Researcher: The target is a bacterial Ig-like domain-containing protein from Pseudomonas, possibly just one domain of it: MKKMTAEKNDLPVPVIIEPAEGATVGRRPLISGTAEPAGDIVEVFKVAGTQLLRATVAADGLWSGALENLATGQHTITAKLVRGNQSSAWSPQRSFTVE

The starting nanobody, numbered sequentially along its chain, is: QVQLQESGGGLVQPGGSLRLSCIASGRTSSINFVGWFRQVPGKERTFVSGIEWNRDIPYYVNSVKGRFTISRDRAKNTVYLQMNSLKPEDTAVYYCAAFVEGSSAYYWGQGTQVTVSS

A model of the two together, with the target as the first chain:
Amino acid sequence: MKKMTAEKNDLPVPVIIEPAEGATVGRRPLISGTAEPAGDIVEVFKVAGTQLLRATVAADGLWSGALENLATGQHTITAKLVRGNQSSAWSPQRSFTVE
Amino acid sequence: QVQLQESGGGLVQPGGSLRLSCIASGRTSSINFVGWFRQVPGKERTFVSGIEWNRDIPYYVNSVKGRFTISRDRAKNTVYLQMNSLKPEDTAVYYCAAFVEGSSAYYWGQGTQVTVSS
Repeated sequence: MKKMTAEKNDLPVPVIIEPAEGATVGRRPLISGTAEPAGDIVEVFKVAGTQLLRATVAADGLWSGALENLATGQHTITAKLVRGNQSSAWSPQRSFTVE
Repeated sequence: QVQLQESGGGLVQPGGSLRLSCIASGRTSSINFVGWFRQVPGKERTFVSGIEWNRDIPYYVNSVKGRFTISRDRAKNTVYLQMNSLKPEDTAVYYCAAFVEGSSAYYWGQGTQVTVSS
């Protein structure tokens, strides 16, 4: 939950498109989505965990990046937009299974 | 091998409404996400709104929230973009695009012109 009183942080929340919710993927899945504006950075994290990747938002609003070898099993990720020292709220979570 | 056909564009005054349709055919069972993008001459195509194919979860860029509504009719493999309170800055060619799970690229329609002018 983001605080509303100390900083006016209206950065748009990114969207995760791929993998689809509940998809089964390989150990190096492509993660993709949308965000605004072009040129800002999307950072993707394991929920309650480490940063998995950073991607630059392309001119059309799309971003993507491949993950490294993930352990087999279920994973849940989230993303935020980063601009300098500011961050957006977290995206809706995305869950998928690695085989 | 997904084919998309847009329709519903036209000329409308500021404050008016249009409903765009995107009919998908071919191997539609593999579609993960359908999005609307728009392009102004001399600029790159930019994302406007999209919908998750299997969960019907809509997404909007901030400039269209509250004015545009995306929906779909699964039986007709059709995605709709209801555009209300149109502004001159919404003038563009609108493209429908489908993202197929596991693909690195979108499948695109031909585009439909939307012109908002007094």

Modeller: All structures and binding outcomes here are computed predictions, not measurements.

Researcher: The first round puts glutamine in place of the binder's Tyr59, a CDR2 residue resting on the target's Val15, and serine in place of Tyr106, which lies in CDR3 with no steady contact. Does the pair raise, lower or preserve binding?

Modeller: It lowers predicted binding sharply, so the starting design remains the baseline. No reliable pose emerges. Losing the aromatic cover over Val15 is a plausible cause, but the two swaps can't be separated.

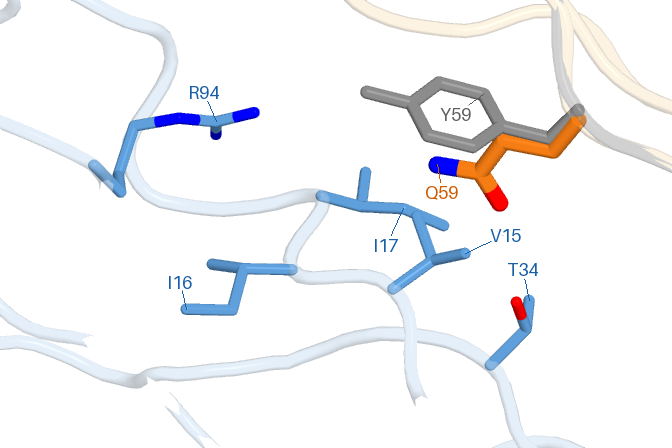
Glutamine in place of Tyr59, overlaid on the baseline pose near Val15 and Ile17, with the old side chain gray, the new one orange and target residues blue. Here and below, any dashes link polar atoms that lie close in one sampled model; the text follows the consensus of the predictions, so the two can differ.

Researcher: Glu52 in CDR2 forms a salt bridge with the target's Arg94. Does aspartate in place of Glu52 make a better or a worse binder?

Modeller: A far worse one, by prediction, with no dependable docking. Aspartate keeps the charge but is one carbon shorter, so it may not reach the arginine.

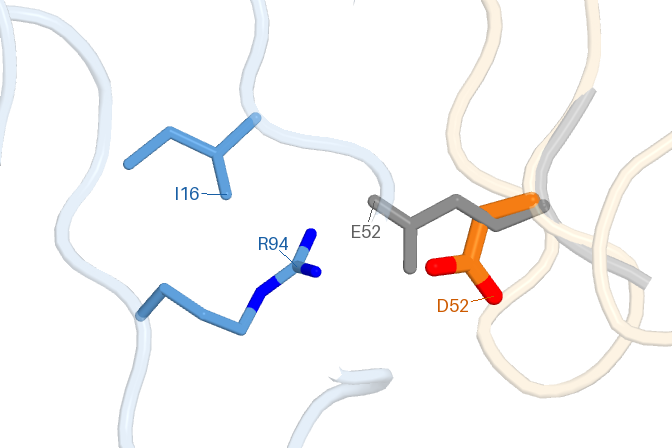
Aspartate in place of Glu52, overlaid on the baseline pose near the target's Ile16 and Arg94.

Researcher: Would asparagine in place of Glu52, the partner of Arg94, plus arginine in place of the largely unengaged Tyr106, be a gain or a loss?

Modeller: A large predicted loss, and the binder's placement is again uncertain. Asparagine lacks both glutamate's reach and its charge, which could be explanation enough, though the arginine's share is unknown.

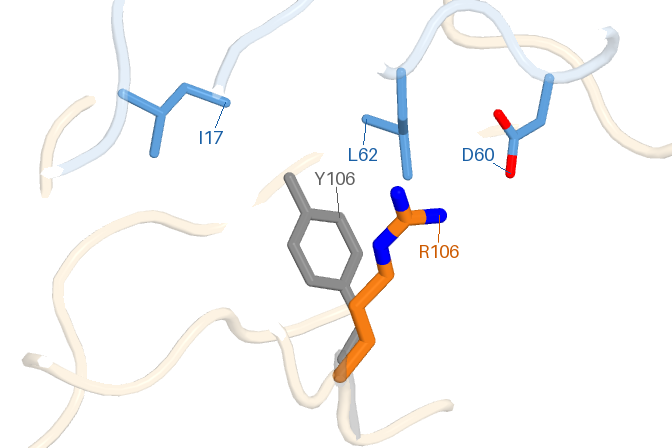
Arginine in place of Tyr106, overlaid on the baseline pose near the target's Ile17, Asp60 and Leu62.

Researcher: Asn32 in CDR1 hydrogen-bonds to the backbone of the target's Ile17 and lies against Ala20, while Phe99 in CDR3 only grazes Ile17. Tell me if tyrosine in place of Asn32, with tryptophan in place of Phe99, compromises binding.

Modeller: It doesn't; it strengthens predicted binding, and this pair becomes the baseline. Tyr32 lies against Ile17, Glu18 and Ala20 and hydrogen-bonds to Glu18, while Trp99 settles onto Ile17. The binder's Gly102 loses its backbone hydrogen bond to Glu18, but its Glu101 no longer sits near that like charge. Fuller packing and less repulsion probably help, although this round can't credit either swap alone.

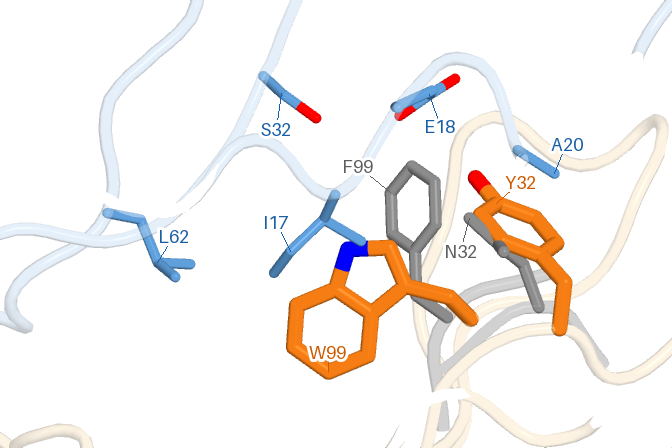
Tyrosine in place of Asn32 and tryptophan in place of Phe99, near the target's Ile17, Glu18 and Ala20.

Researcher: With Tyr32 now spanning Ile17, Glu18 and Ala20, what happens if we go with isoleucine in place of Tyr32?

Modeller: Predicted binding gets much weaker, and no convincing pose remains. Isoleucine has neither a broad ring nor a side chain that can hydrogen-bond, so hydrophobicity alone seems insufficient on this partly polar patch.

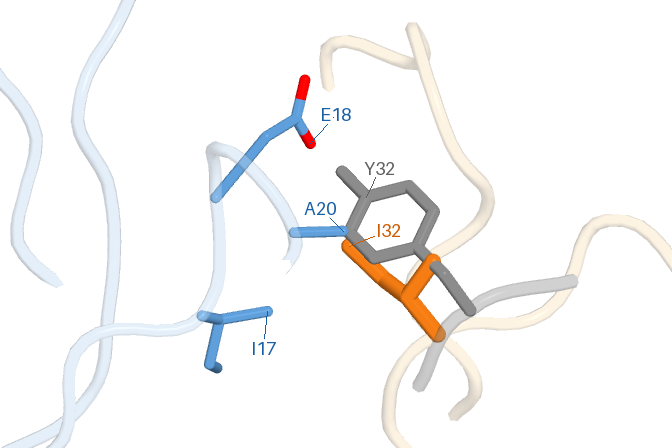
Isoleucine in place of Tyr32, beside the target's Ile17, Glu18 and Ala20.

Researcher: Back to the residue covering the target's Val15. Does tryptophan in place of Tyr59 raise, lower or preserve binding?

Modeller: It lowers it greatly in the prediction, leaving no trustworthy pose. The bulkier double ring may not fit where tyrosine does, and it lacks the hydroxyl.

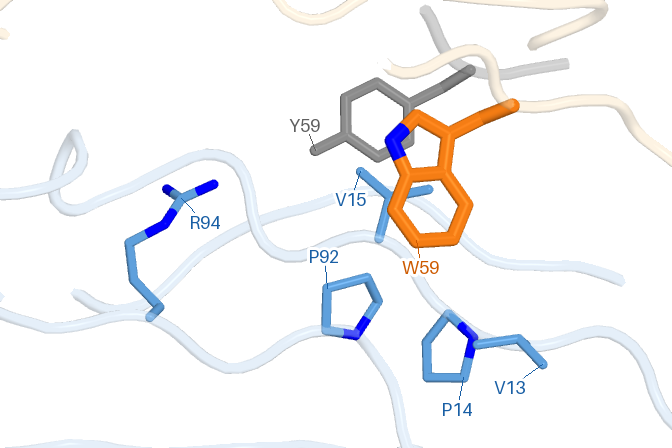
Tryptophan in place of Tyr59, near the target's Pro14, Val15 and Arg94.

Researcher: Pro58 in CDR2 has no lasting contact with the target. Is the binder better or worse with alanine in place of Pro58?

Modeller: Better, as modelled, so Ala58 joins the baseline. Alanine makes no steady contact either, and the binder's Asn62 stops packing against the target's Glu36, so the contacts don't explain the gain. Removing proline's backbone constraint might let the neighbouring Tyr59 settle more comfortably, but that is conjecture.

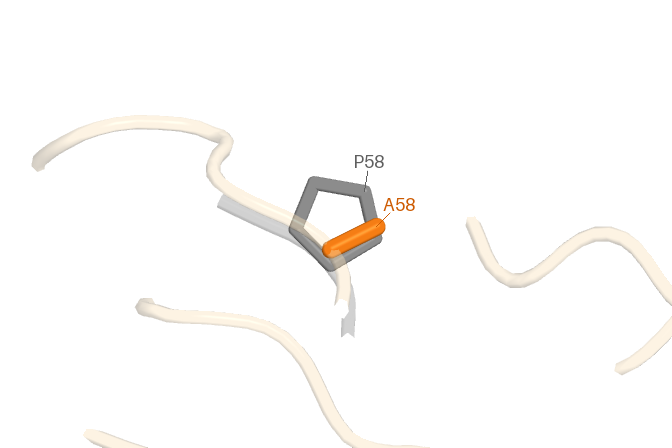
Alanine in place of Pro58, with no target residue close enough to be drawn.

Researcher: Phe33 in CDR1 sits against the target's Ile17. Would isoleucine in place of Phe33 be a gain or a loss?

Modeller: A heavy predicted loss, with the docking left unresolved. Both side chains are hydrophobic, but a branched one probably can't reproduce the flat face that phenylalanine presents to Ile17.

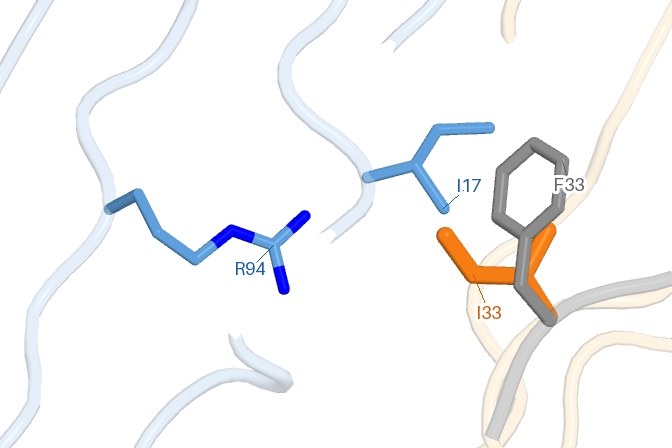
Isoleucine in place of Phe33, near the target's Ile17 and Arg94.

Researcher: Next is valine in place of Phe33, over Ile17, together with methionine in place of Glu101, a CDR3 residue that just brushes the target's Ala23. Does that compromise binding?

Modeller: Yes, predicted binding is compromised, and neither swap is kept. Val33 still meets Ile17, while Met101 only skims Ala20. The smaller valine likely covers Ile17 less well. The drop is milder than with isoleucine, but I can't tell whether methionine cushions it.

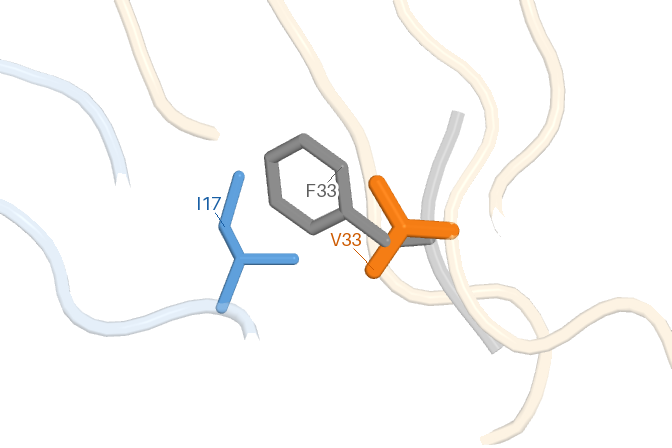
Valine in place of Phe33, beside the target's Ile17.

Researcher: What happens if the ring on Ile17 gains a hydroxyl, with tyrosine in place of Phe33?

Modeller: Binding is predicted to get far weaker. Tyr33 still rests on Ile17, so the contacts alone don't account for it. Perhaps the hydroxyl is crowded, or buried without a hydrogen-bonding partner.

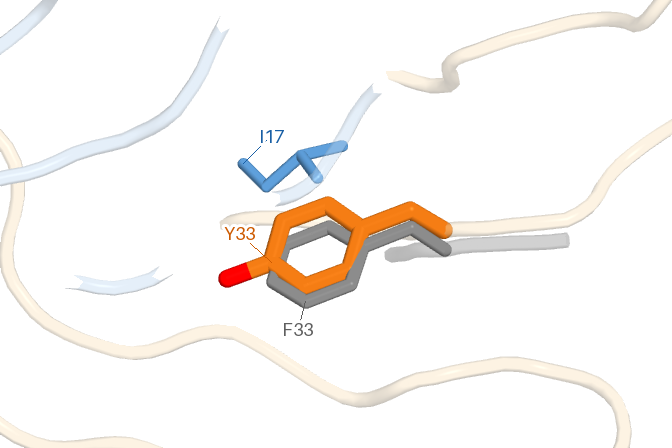
Tyrosine in place of Phe33, beside the target's Ile17.

Researcher: At that same Ile17 contact, does glutamate in place of Phe33 raise, lower or preserve binding?

Modeller: It lowers computed binding steeply, and the complex has no well-defined arrangement. A carboxylate is costly to strip of water, and a hydrocarbon side chain like Ile17 would offer little in return.

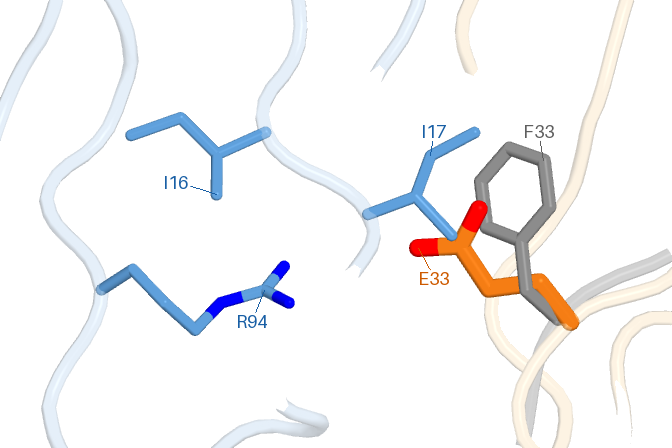
Glutamate in place of Phe33, overlaid on the baseline pose near the target's Ile16, Ile17 and Arg94.

Researcher: Does leucine in place of Tyr59, against the target's Val15, give a better or a worse binder?

Modeller: A much worse one, according to the prediction. Leu59 keeps the Val15 contact, and the binder's Trp99 even picks up the target's Leu62. Simply touching Val15 appears insufficient. Taken with glutamine and tryptophan, this suggests the site favors tyrosine's particular size and shape.

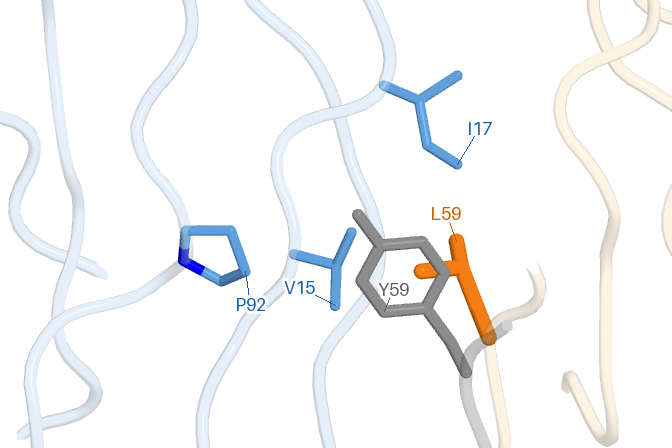
Leucine in place of Tyr59, near the target's Val15, Ile17 and Pro92.

Researcher: Trp99 leans on the target's Ile17 from CDR3. Would tyrosine in place of Trp99 be a gain or a loss?

Modeller: A predicted loss, so tryptophan stays. Tyr99 still reaches Ile17, but its single ring probably buries less of that hydrophobic surface.

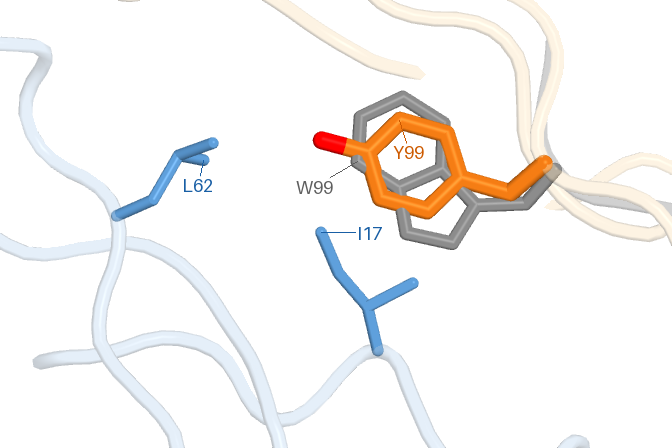
Tyrosine in place of Trp99, near the target's Ile17 and Leu62.

Researcher: Tell me if threonine in place of Phe33, again at the Ile17 contact, compromises binding.

Modeller: Yes, severely in the prediction, with no credible pose. Threonine is small, branched and partly polar, and likely leaves Ile17 poorly covered. Every replacement at this position has trailed phenylalanine, which points to a need for a flat, wholly nonpolar ring.

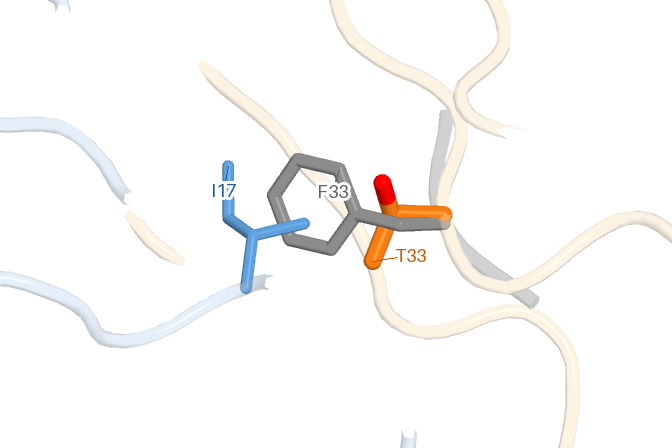
Threonine in place of Phe33, overlaid on the baseline pose beside the target's Ile17.

Researcher: In the current baseline, Tyr106 in CDR3 rests against the target's Leu62. What happens if we go with lysine in place of Tyr106?

Modeller: Predicted binding improves greatly, and Lys106 enters the baseline. Lysine makes only glancing contact with Leu62, so added packing doesn't explain it. A flexible chain might relieve crowding, or its positive charge might suit a target face bearing Glu18 and Asp60, though no salt bridge to either appears. Serine and arginine here each came with a swap at another contact position, so those rounds say little about this one.

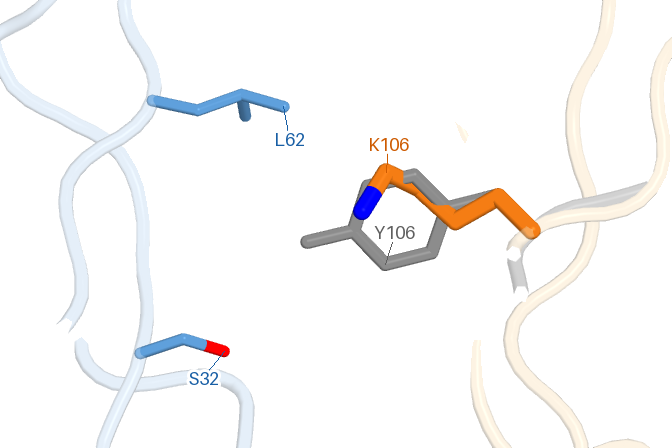
Lysine in place of Tyr106, near the target's Ser32 and Leu62.

Researcher: Take methionine in place of Val34, a CDR1 residue with no regular target contact, and phenylalanine in place of Trp99, which lies on Ile17. Do they raise, lower or preserve binding?

Modeller: They lower predicted binding markedly, and both are dropped. The binder shifts on the target, with Phe99 meeting Leu62 instead of Ile17, while Met34 makes no steady contact. The longer methionine may disturb the nanobody's own packing, but this pair alone can't assign the cause.

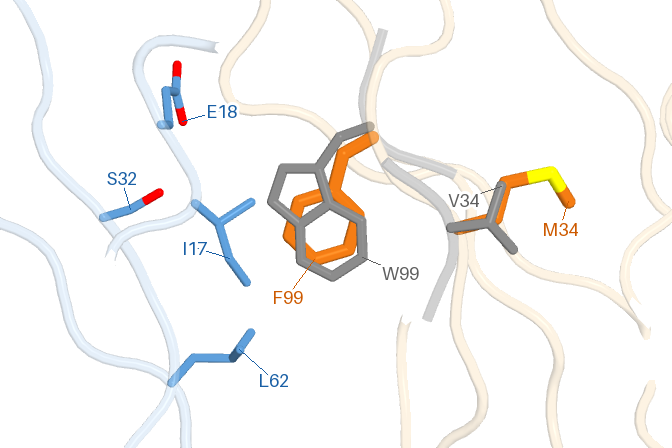
Methionine in place of Val34 and phenylalanine in place of Trp99, near the target's Ile17, Glu18, Ser32 and Leu62.

Researcher: And with only phenylalanine in place of Trp99 at the Ile17 contact, is the binder better or worse?

Modeller: Worse in the prediction, though less so than with the pair. Phe99 stays on Ile17, which suggests that Met34 contributed to the shift and the deeper drop. Both single rings fall short of tryptophan here, probably because they offer less surface.

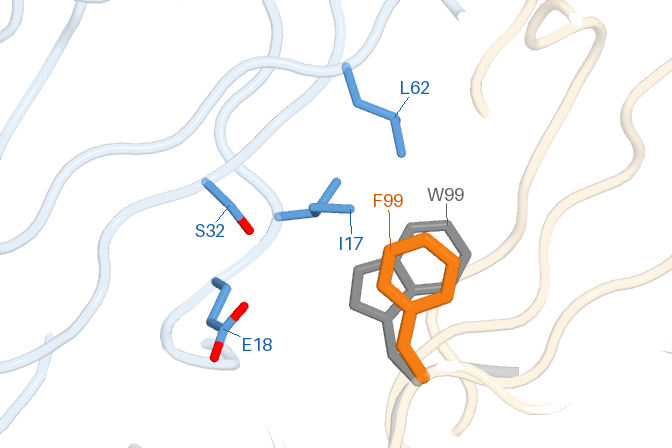
Phenylalanine in place of Trp99, near the target's Ile17, Glu18, Ser32 and Leu62.

Researcher: Which design comes out best overall?

Modeller: The one carrying Tyr32, Ala58, Trp99 and Lys106. It is predicted to bind far better than the start, with a confidently modelled interface: QVQLQESGGGLVQPGGSLRLSCIASGRTSSIYFVGWFRQVPGKERTFVSGIEWNRDIAYYVNSVKGRFTISRDRAKNTVYLQMNSLKPEDTAVYYCAAWVEGSSAKYWGQGTQVTVSS

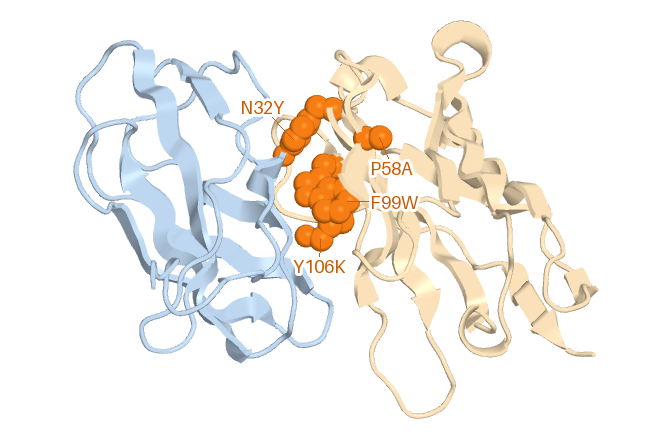
The whole final complex, with the target pale blue, the binder pale orange and the side chains that differ from the start as orange spheres.

Researcher: So what does this target want from a binder?

Modeller: The predictions favor well-fitted aromatic cover over the target's Val15 and Ile17. On the binder, that means tyrosine at 59 for Val15, and phenylalanine at 33 with tryptophan at 99 for Ile17. Next door, they favor tyrosine at 32 over Glu18 and Ala20, and at 52 a glutamate long enough to pair with Arg94. Alanine at 58 and lysine at 106 are also favored, for reasons the contacts leave open.

The binder's framework supplies much of the rest. Phe37 meets the target's Leu62, Phe47 rests on Thr34 and makes a backbone hydrogen bond with Asp60, Glu44 and Thr46 lie against Ala59 and Asp60, and Val61 and Asn62 engage Glu36. In CDR2, Arg55 touches Glu21 but sits near the like-charged Arg94. None of these binder positions was varied, so their preferences are unknown.

The predictions argue against shortening the acid at 52, putting branched or polar side chains at 33, shrinking the ring at 99, trading Tyr32 for isoleucine and, less certainly, enlarging Val34. Even exchanging one aromatic for another is disfavored at 33, 59 and 99, where shape seems to matter as much as hydrophobicity.